Q: The target is a YbgC/FadM family acyl-CoA thioesterase from Bacteroidota, with this sequence: MLSSTTTHRVRYGETDQMGYLYYGRYAMLYEIGRVEMLRDIGLSYASMEAEHGVMMPVMSLNQRFVRPGRYDELLTIETTLRRLPVDTITFHVEIRNEKGKLVNGGSVKLCFVEVASGRTTAAPDYLLEKLRPHFED

The starting design is an 80-residue minibinder: SAIFRLVWQFVDAIVKAAGHRPIKSASVDVYIDGDRIRIDGRVILVSGRHFKGRALGRFANEHTIVDIVITAEEDFSPHN

Computed backbone of the complex, before any changes:
Amino acid sequence: MLSSTTTHRVRYGETDQMGYLYYGRYAMLYEIGRVEMLRDIGLSYASMEAEHGVMMPVMSLNQRFVRPGRYDELLTIETTLRRLPVDTITFHVEIRNEKGKLVNGGSVKLCFVEVASGRTTAAPDYLLEKLRPHFED
Amino acid sequence: SAIFRLVWQFVDAIVKAAGHRPIKSASVDVYIDGDRIRIDGRVILVSGRHFKGRALGRFANEHTIVDIVITAEEDFSPHN
């Protein structure tokens, strides 16, 4: 399987008056996690769209809110791809605070869409080529 | 992205309908058909109360969703 870790410091503008990260902002942290994972293997959303003509729109998102994220905390975002994609790709995400405690956990499923046609497609070969070495042996 | 921003607005709307009570879990499903988008969601509060919602929209272009309608209400139906 493939795992990637990045961090995000909770900004004042992302929090309510109690200093808690808004529930809706956690979806952004999931996106940050998968974007950085793709960068770690030499890809980006911009290059996939511009060079390969494939988009990855979200199909579903599931989250559990275990502890509040707080203003100025450095959150750790761990993103995991458990298996090679076929027609969809699913990232599992765990977000932890500085004490190592779980703040939020869940998954996001995305499909592959050809920009030119708007049709769904299977995981493209260029993505599989980058991913496969992390799933062999 | 435009979808991502709509998901934020949608979750925020359900949180407001729930009176900003502590949330245990949330799930969101996204459906796209041509230039139309629909988001279905469910939120379960720490108290065990369930809320459901729907967002509808239309892509004006790849970066912008317009004609947004969001509804959110408590779900009193059985959940077994």

Where does it sit on the target?

A: The binder's first strand pairs with a target strand running from M59 to F65. Its first helix lies against a helical patch of the target that includes Y23, G24, A27, M28 and E31. All structures and outcomes here are computed predictions, untested by experiment.

Q: Binder F4 rests against target A27, M28 and E31, while binder V30 touches target V58 and M59 and pairs with the M59 backbone. Do F4K and V30R together give better affinity than the start has?

A: No, predicted affinity is far poorer, and the start remains the running best. No reliable bound arrangement emerges. Long, charged side chains probably suit these largely nonpolar contacts badly, though the blame cannot be divided between the changes.

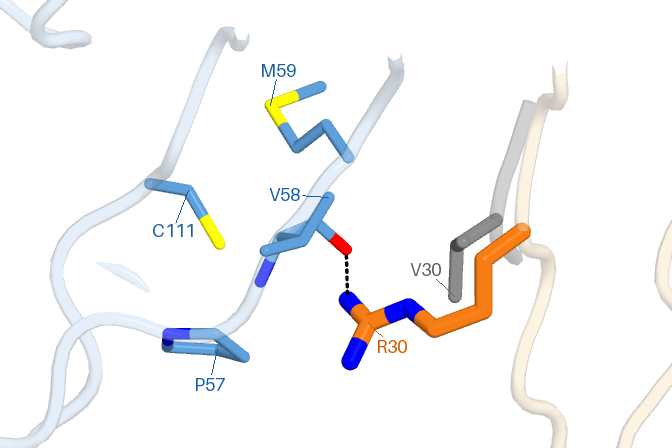
Binder V30R, with the old side chain in gray, the new one in orange and target P57, V58, M59 and C111 in blue. The close-ups each come from a single predicted structure, whose polar contacts are dashed; the text goes by what most predictions agree on, which may be fewer bonds.

Q: Binder I23, in a loop, lies against target Y23 and F65, and its backbone hydrogen-bonds to that tyrosine. Does binding survive I23V intact?

A: Yes, and it is predicted to improve, so this mutant becomes the running best. Valine keeps the same contacts with one carbon fewer, and binder D12 gains a hydrogen bond to the backbone of target G24. The benefit may come indirectly, from how the helix settles in this particular design.

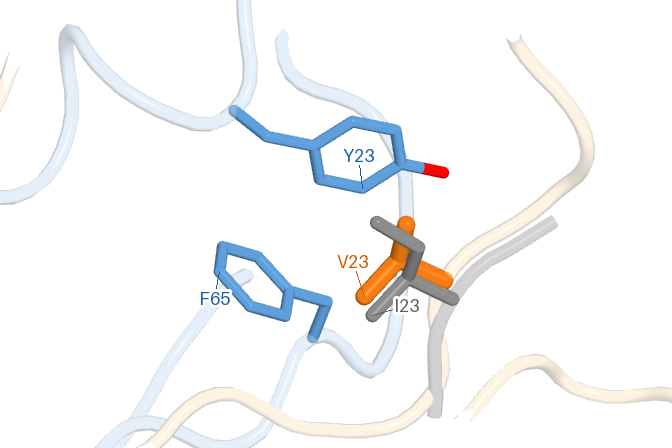
Binder I23V beside target Y23 and F65.

Q: In the binder's helix, V7 only grazes target L61, and W8 covers target G24 and M28. How do V7I and W8M affect recognition of the target?

A: Modelled recognition improves, and both changes are carried forward. Binder I7 reaches target V58, while M8 keeps the tryptophan's partners. Isoleucine may fill a nonpolar gap, and flexible methionine may fit easily against the target helix, but neither can be credited alone.

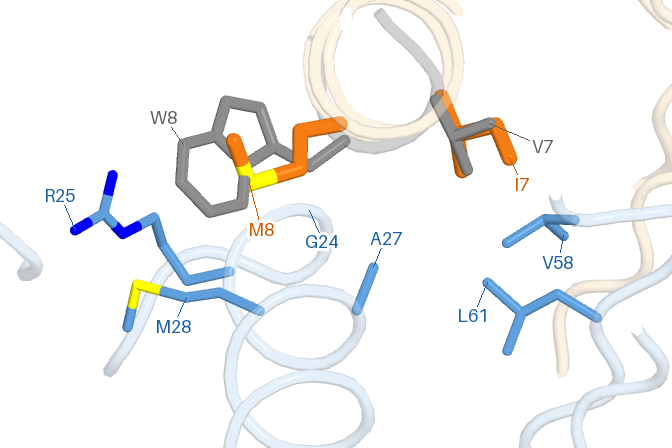
Binder W8M and V7I with target G24, R25, A27, M28, V58 and L61.

Q: Binder V30 sits against target V58 and M59. Does V30W make this a weaker binder?

A: Yes, a far weaker one in the prediction, so valine stays. The mutant cannot be placed on the target with confidence. The likely reason is that tryptophan's large ring does not fit where the two strands meet.

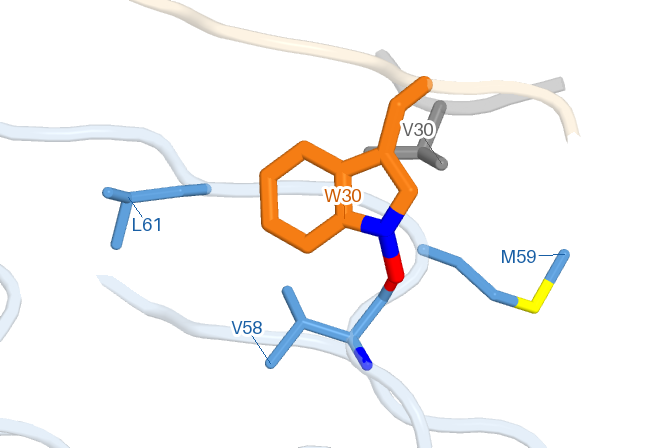
Binder V30W with target V58, M59 and L61.

Q: V30G removes the side chain that meets target V58 and M59. What consequence does that have?

A: Predicted binding becomes far weaker, and the change is dropped. Glycine keeps the backbone hydrogen bond with target M59 but loses the packing, and a new contact between binder S27 and target N62 does not compensate. Strand pairing alone seems insufficient here, and glycine's flexibility may also loosen the strand.

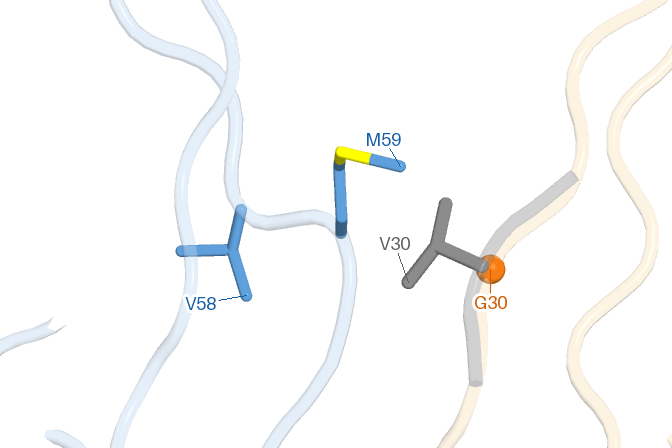
Binder V30G beside target V58 and M59.

Q: Binder V23 contacts target Y23 and F65, whereas binder D29 just brushes target M59 and S60. Does combining V23I with D29Q sacrifice binding strength?

A: Yes, computed strength falls, and the running best stands. Both new residues keep the old contacts, but binder M8 loses its packing against target G24, and binder D12 its hydrogen bond there. That suggests a shift of the helix, to which either change could contribute.

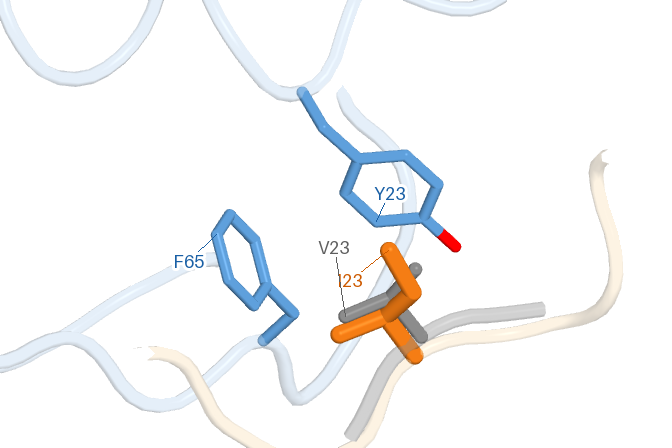
Binder V23I with target Y23 and F65.

Q: Binder F4 lies across target A27, M28 and E31. Does F4V give better affinity than the running best has?

A: Yes, far better predicted affinity, making this the new running best. Valine keeps target A27 and E31 and gives up M28. Binder S1 now hydrogen-bonds to target E31 through both backbone and side chain, and binder I3 meets target P57. A smaller nonpolar residue plausibly lets the start of the helix settle closer.

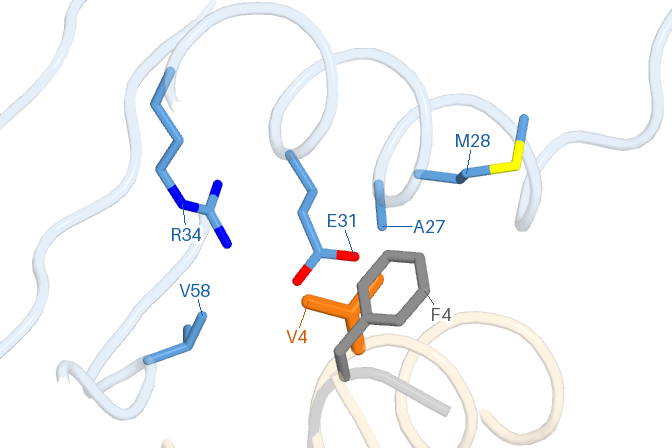
Binder F4V among target A27, M28, E31, R34 and V58.

Q: Binder I7 touches target V58, and binder V23 touches target Y23 and F65. Does binding survive I7L with V23I intact?

A: Yes, it is predicted to be about the same, and neither change is kept. Both positions hold their contacts, and binder S27 gains a hydrogen bond to target N62. These similar nonpolar side chains appear able to do the same jobs in this setting.

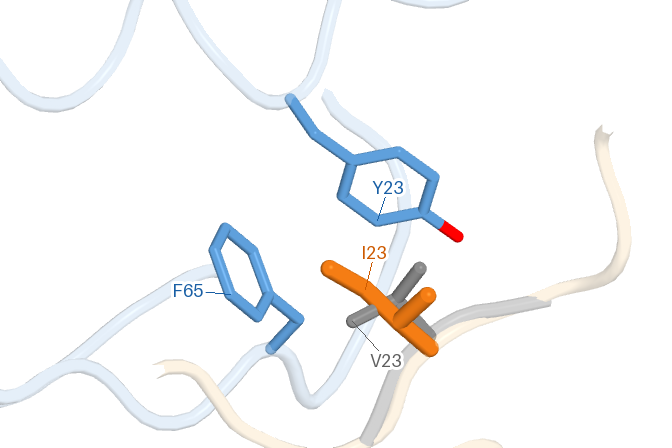
Binder V23I next to target Y23 and F65.

Q: Binder V23 leans on target Y23 and F65, and binder V30 on target V58 and M59. What is the effect of V23D plus V30I on recognition?

A: Modelled recognition suffers badly, so both valines remain. Binder I30 preserves its contacts, but D23 loses the packing and hydrogen bond with target Y23 and scarcely reaches F65. A charge beside two aromatic rings is the likelier cause, although a cost from isoleucine's extra bulk cannot be excluded.

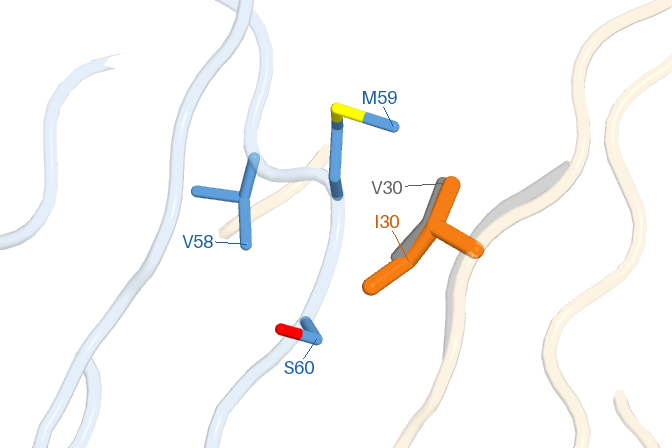
Binder V30I with target V58, M59 and S60.

Q: Binder I3 meets target P57, and binder D12 hydrogen-bonds to the backbone of target G24. Do I3L and D12E make a weaker binder?

A: Not weaker, just about equivalent in the prediction, and the running best is unchanged. Leucine touches target V58 as well as P57. The longer glutamate lies against target Y22 and G24 and hydrogen-bonds to the backbone of Y23 and G24. The contacts do not explain why these additions bring no gain.

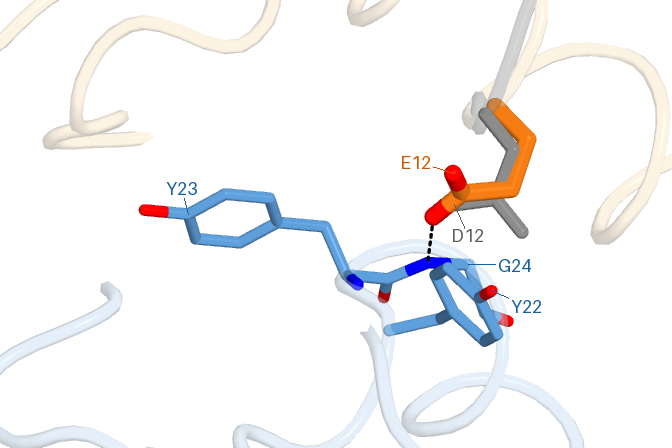
Binder D12E beside target Y22, Y23 and G24.

Q: Binder M8 now rests on target G24, R25 and M28, while binder S27 skims target L61 and N62. What consequence do M8T and S27Y have?

A: Essentially none for predicted binding, so they are not carried forward. Threonine touches target G24 and M28 and hydrogen-bonds to the G24 backbone, while tyrosine lies against target N62. Both positions may be tolerant, or the effects may offset each other.

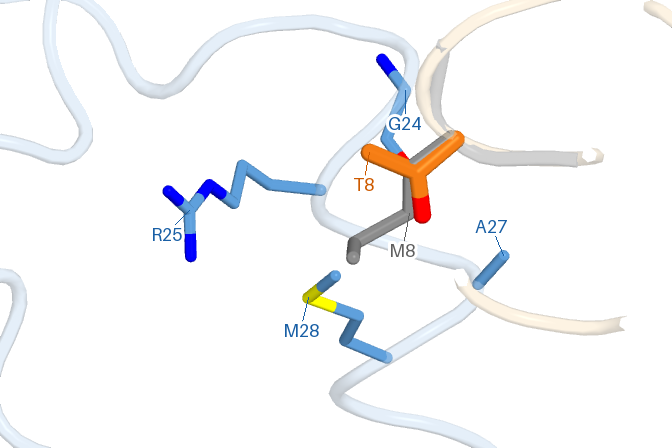
Binder M8T with target G24, R25, A27 and M28.

Q: Does S27I alone, at that serine's light contact with target L61 and N62, sacrifice strength?

A: No, computed strength is preserved, and with no gain the serine stays. Isoleucine makes equally marginal contact with both residues, which suggests that this side chain contributes little to the interface.

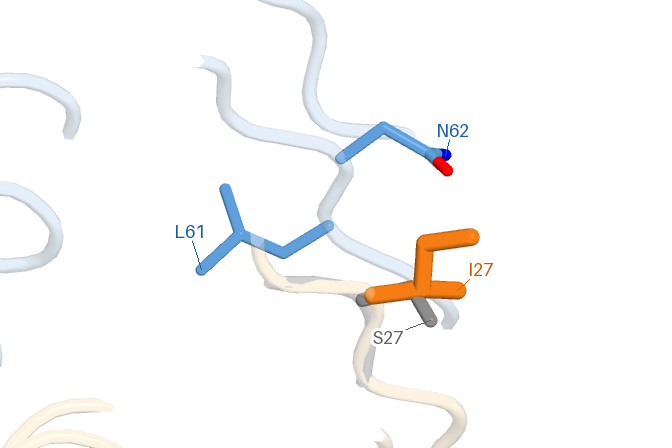
Binder S27I near target L61 and N62.

Q: Binder A26 pairs with the backbone of target Q63 and touches target F65. Does A26T give better affinity than the running best has?

A: No, expected affinity is about equal, and alanine is retained. Threonine makes the same contacts. It generally suits strands, and there seems to be room for it without any reward for its size.

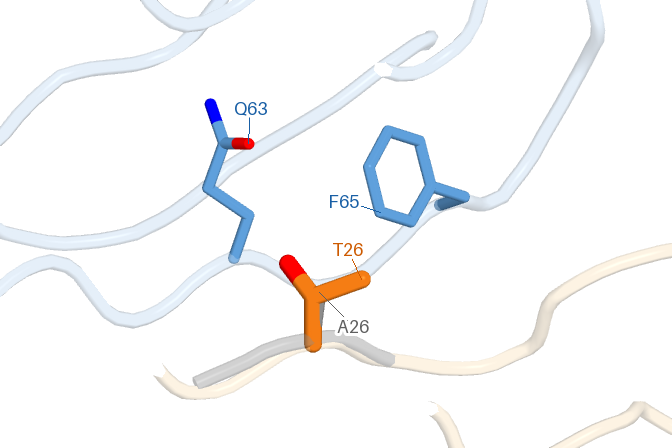
Binder A26T with target Q63 and F65.

Q: Binder V23 still sits against target Y23 and F65. Does binding survive V23I on its own?

A: Yes, predicted binding is intact but no better, so valine stays. The packing and the backbone hydrogen bond to target Y23 persist. Valine's earlier advantage over isoleucine therefore seems to depend on the rest of the binder, whose helix has since changed.

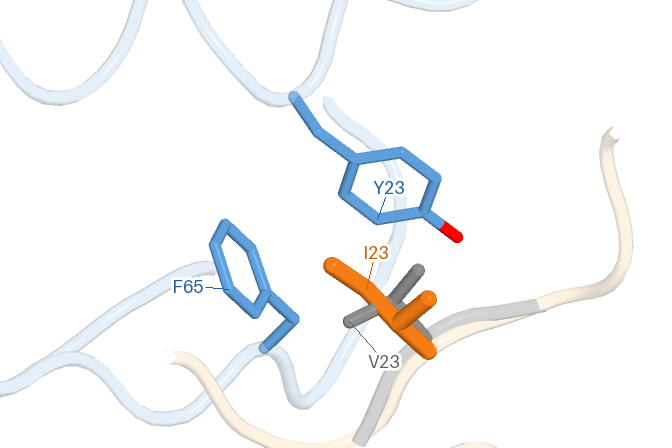
Binder V23I alongside target Y23 and F65.

Q: Binder R21, in a loop, makes only glancing contact with target Y23. How does reversing its charge with R21E affect recognition?

A: Modelled recognition looks essentially the same, and the change is not kept. Glutamate is just as peripheral, so the charge here probably matters little to the target.

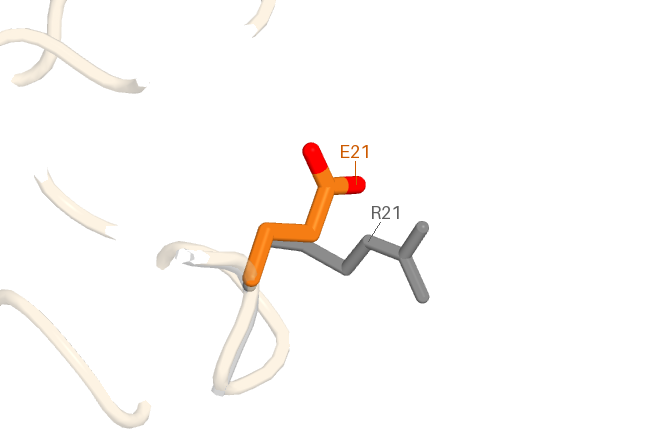
Binder R21E, with no target residue close enough to be drawn.

Q: V23A shortens the side chain that meets target Y23 and F65. Does it make a weaker binder?

A: Not weaker, just equivalent as predicted, which leaves the running best in place. Alanine still touches both rings and keeps the backbone hydrogen bond. A small nonpolar side chain appears sufficient.

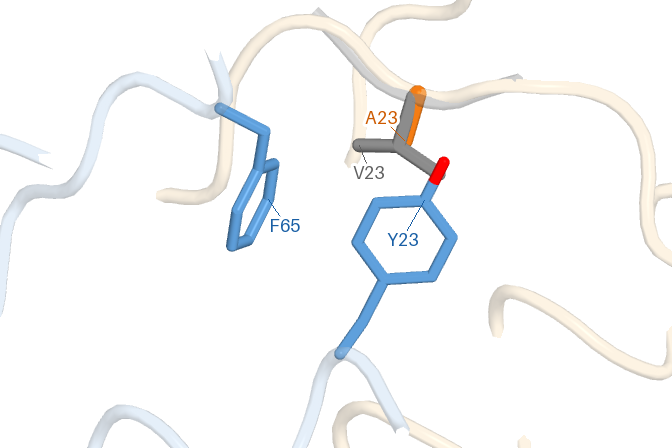
Binder V23A beside target Y23 and F65.

Q: Binder M8 spreads over target G24, R25 and M28. What consequence does M8G have?

A: Predicted binding is about unchanged, and methionine is retained. Glycine keeps only a faint contact with target G24. The lost packing would suggest a cost, so the rest of the interface presumably holds the helix in place.

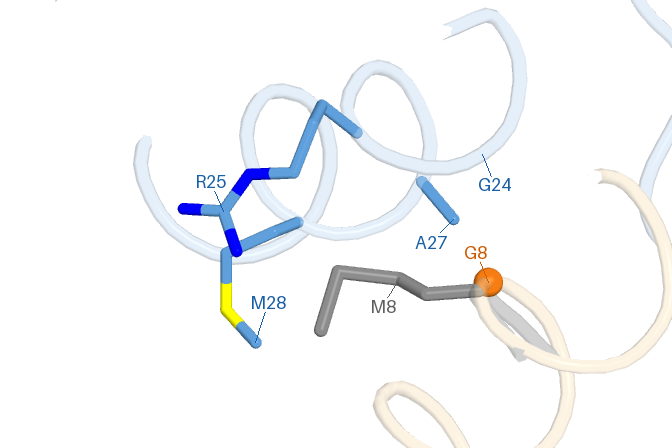
Binder M8G with target G24, R25, A27 and M28.

Q: Which design is best overall?

A: The mutant carrying F4V, V7I, W8M and I23V, which is predicted to bind far better than the start and has a confidently modelled interface. Its sequence is: SAIVRLIMQFVDAIVKAAGHRPVKSASVDVYIDGDRIRIDGRVILVSGRHFKGRALGRFANEHTIVDIVITAEEDFSPHN

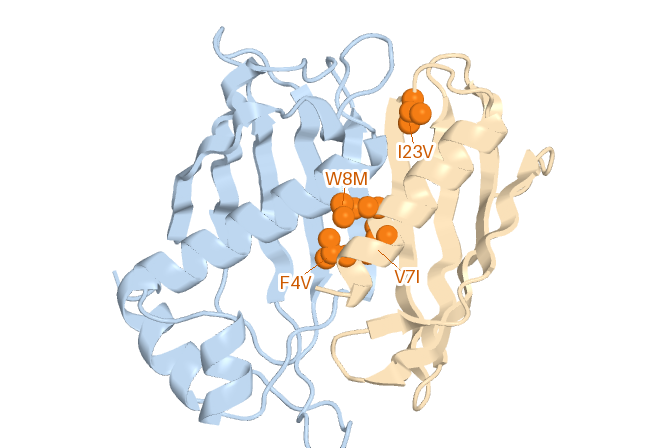
The whole final complex, with the target in pale blue, the binder in pale orange and the side chains that differ from the start as orange spheres.

Q: What does this target want from a binder?

A: The predictions favor a paired strand with a closely fitting helix beside it. Binder K24, A26, V28 and V30 make backbone hydrogen bonds with target F65, Q63, L61 and M59, respectively. Binder position 30 favors valine against target V58 and M59: both glycine and tryptophan fare far worse, while arginine and isoleucine appear only in poorly faring double mutants.

On the binder's helix, the clearest gain comes from valine in place of phenylalanine at position 4, facing target A27 and E31, with binder S1 then bonding to E31. Isoleucine or leucine at binder positions 3 and 7 covers target P57 and V58. Binder V11, D12 and V15 engage the patch at target Y23 and G24. Farther along, binder E62 touches target M55 and binder H63 hydrogen-bonds to target E49, though no mutant tests either.

Binder position 23 accepts alanine, valine or isoleucine against target Y23 and F65 in the final design. Binder positions 8, 21, 26 and 27 tolerate the replacements tried, and extra contacts do not by themselves improve predicted binding. The predictions argue against a very large or absent side chain at 30 and a bulky ring at 4 and, less certainly because the changes come in pairs, against charge at 4, 23 or 30.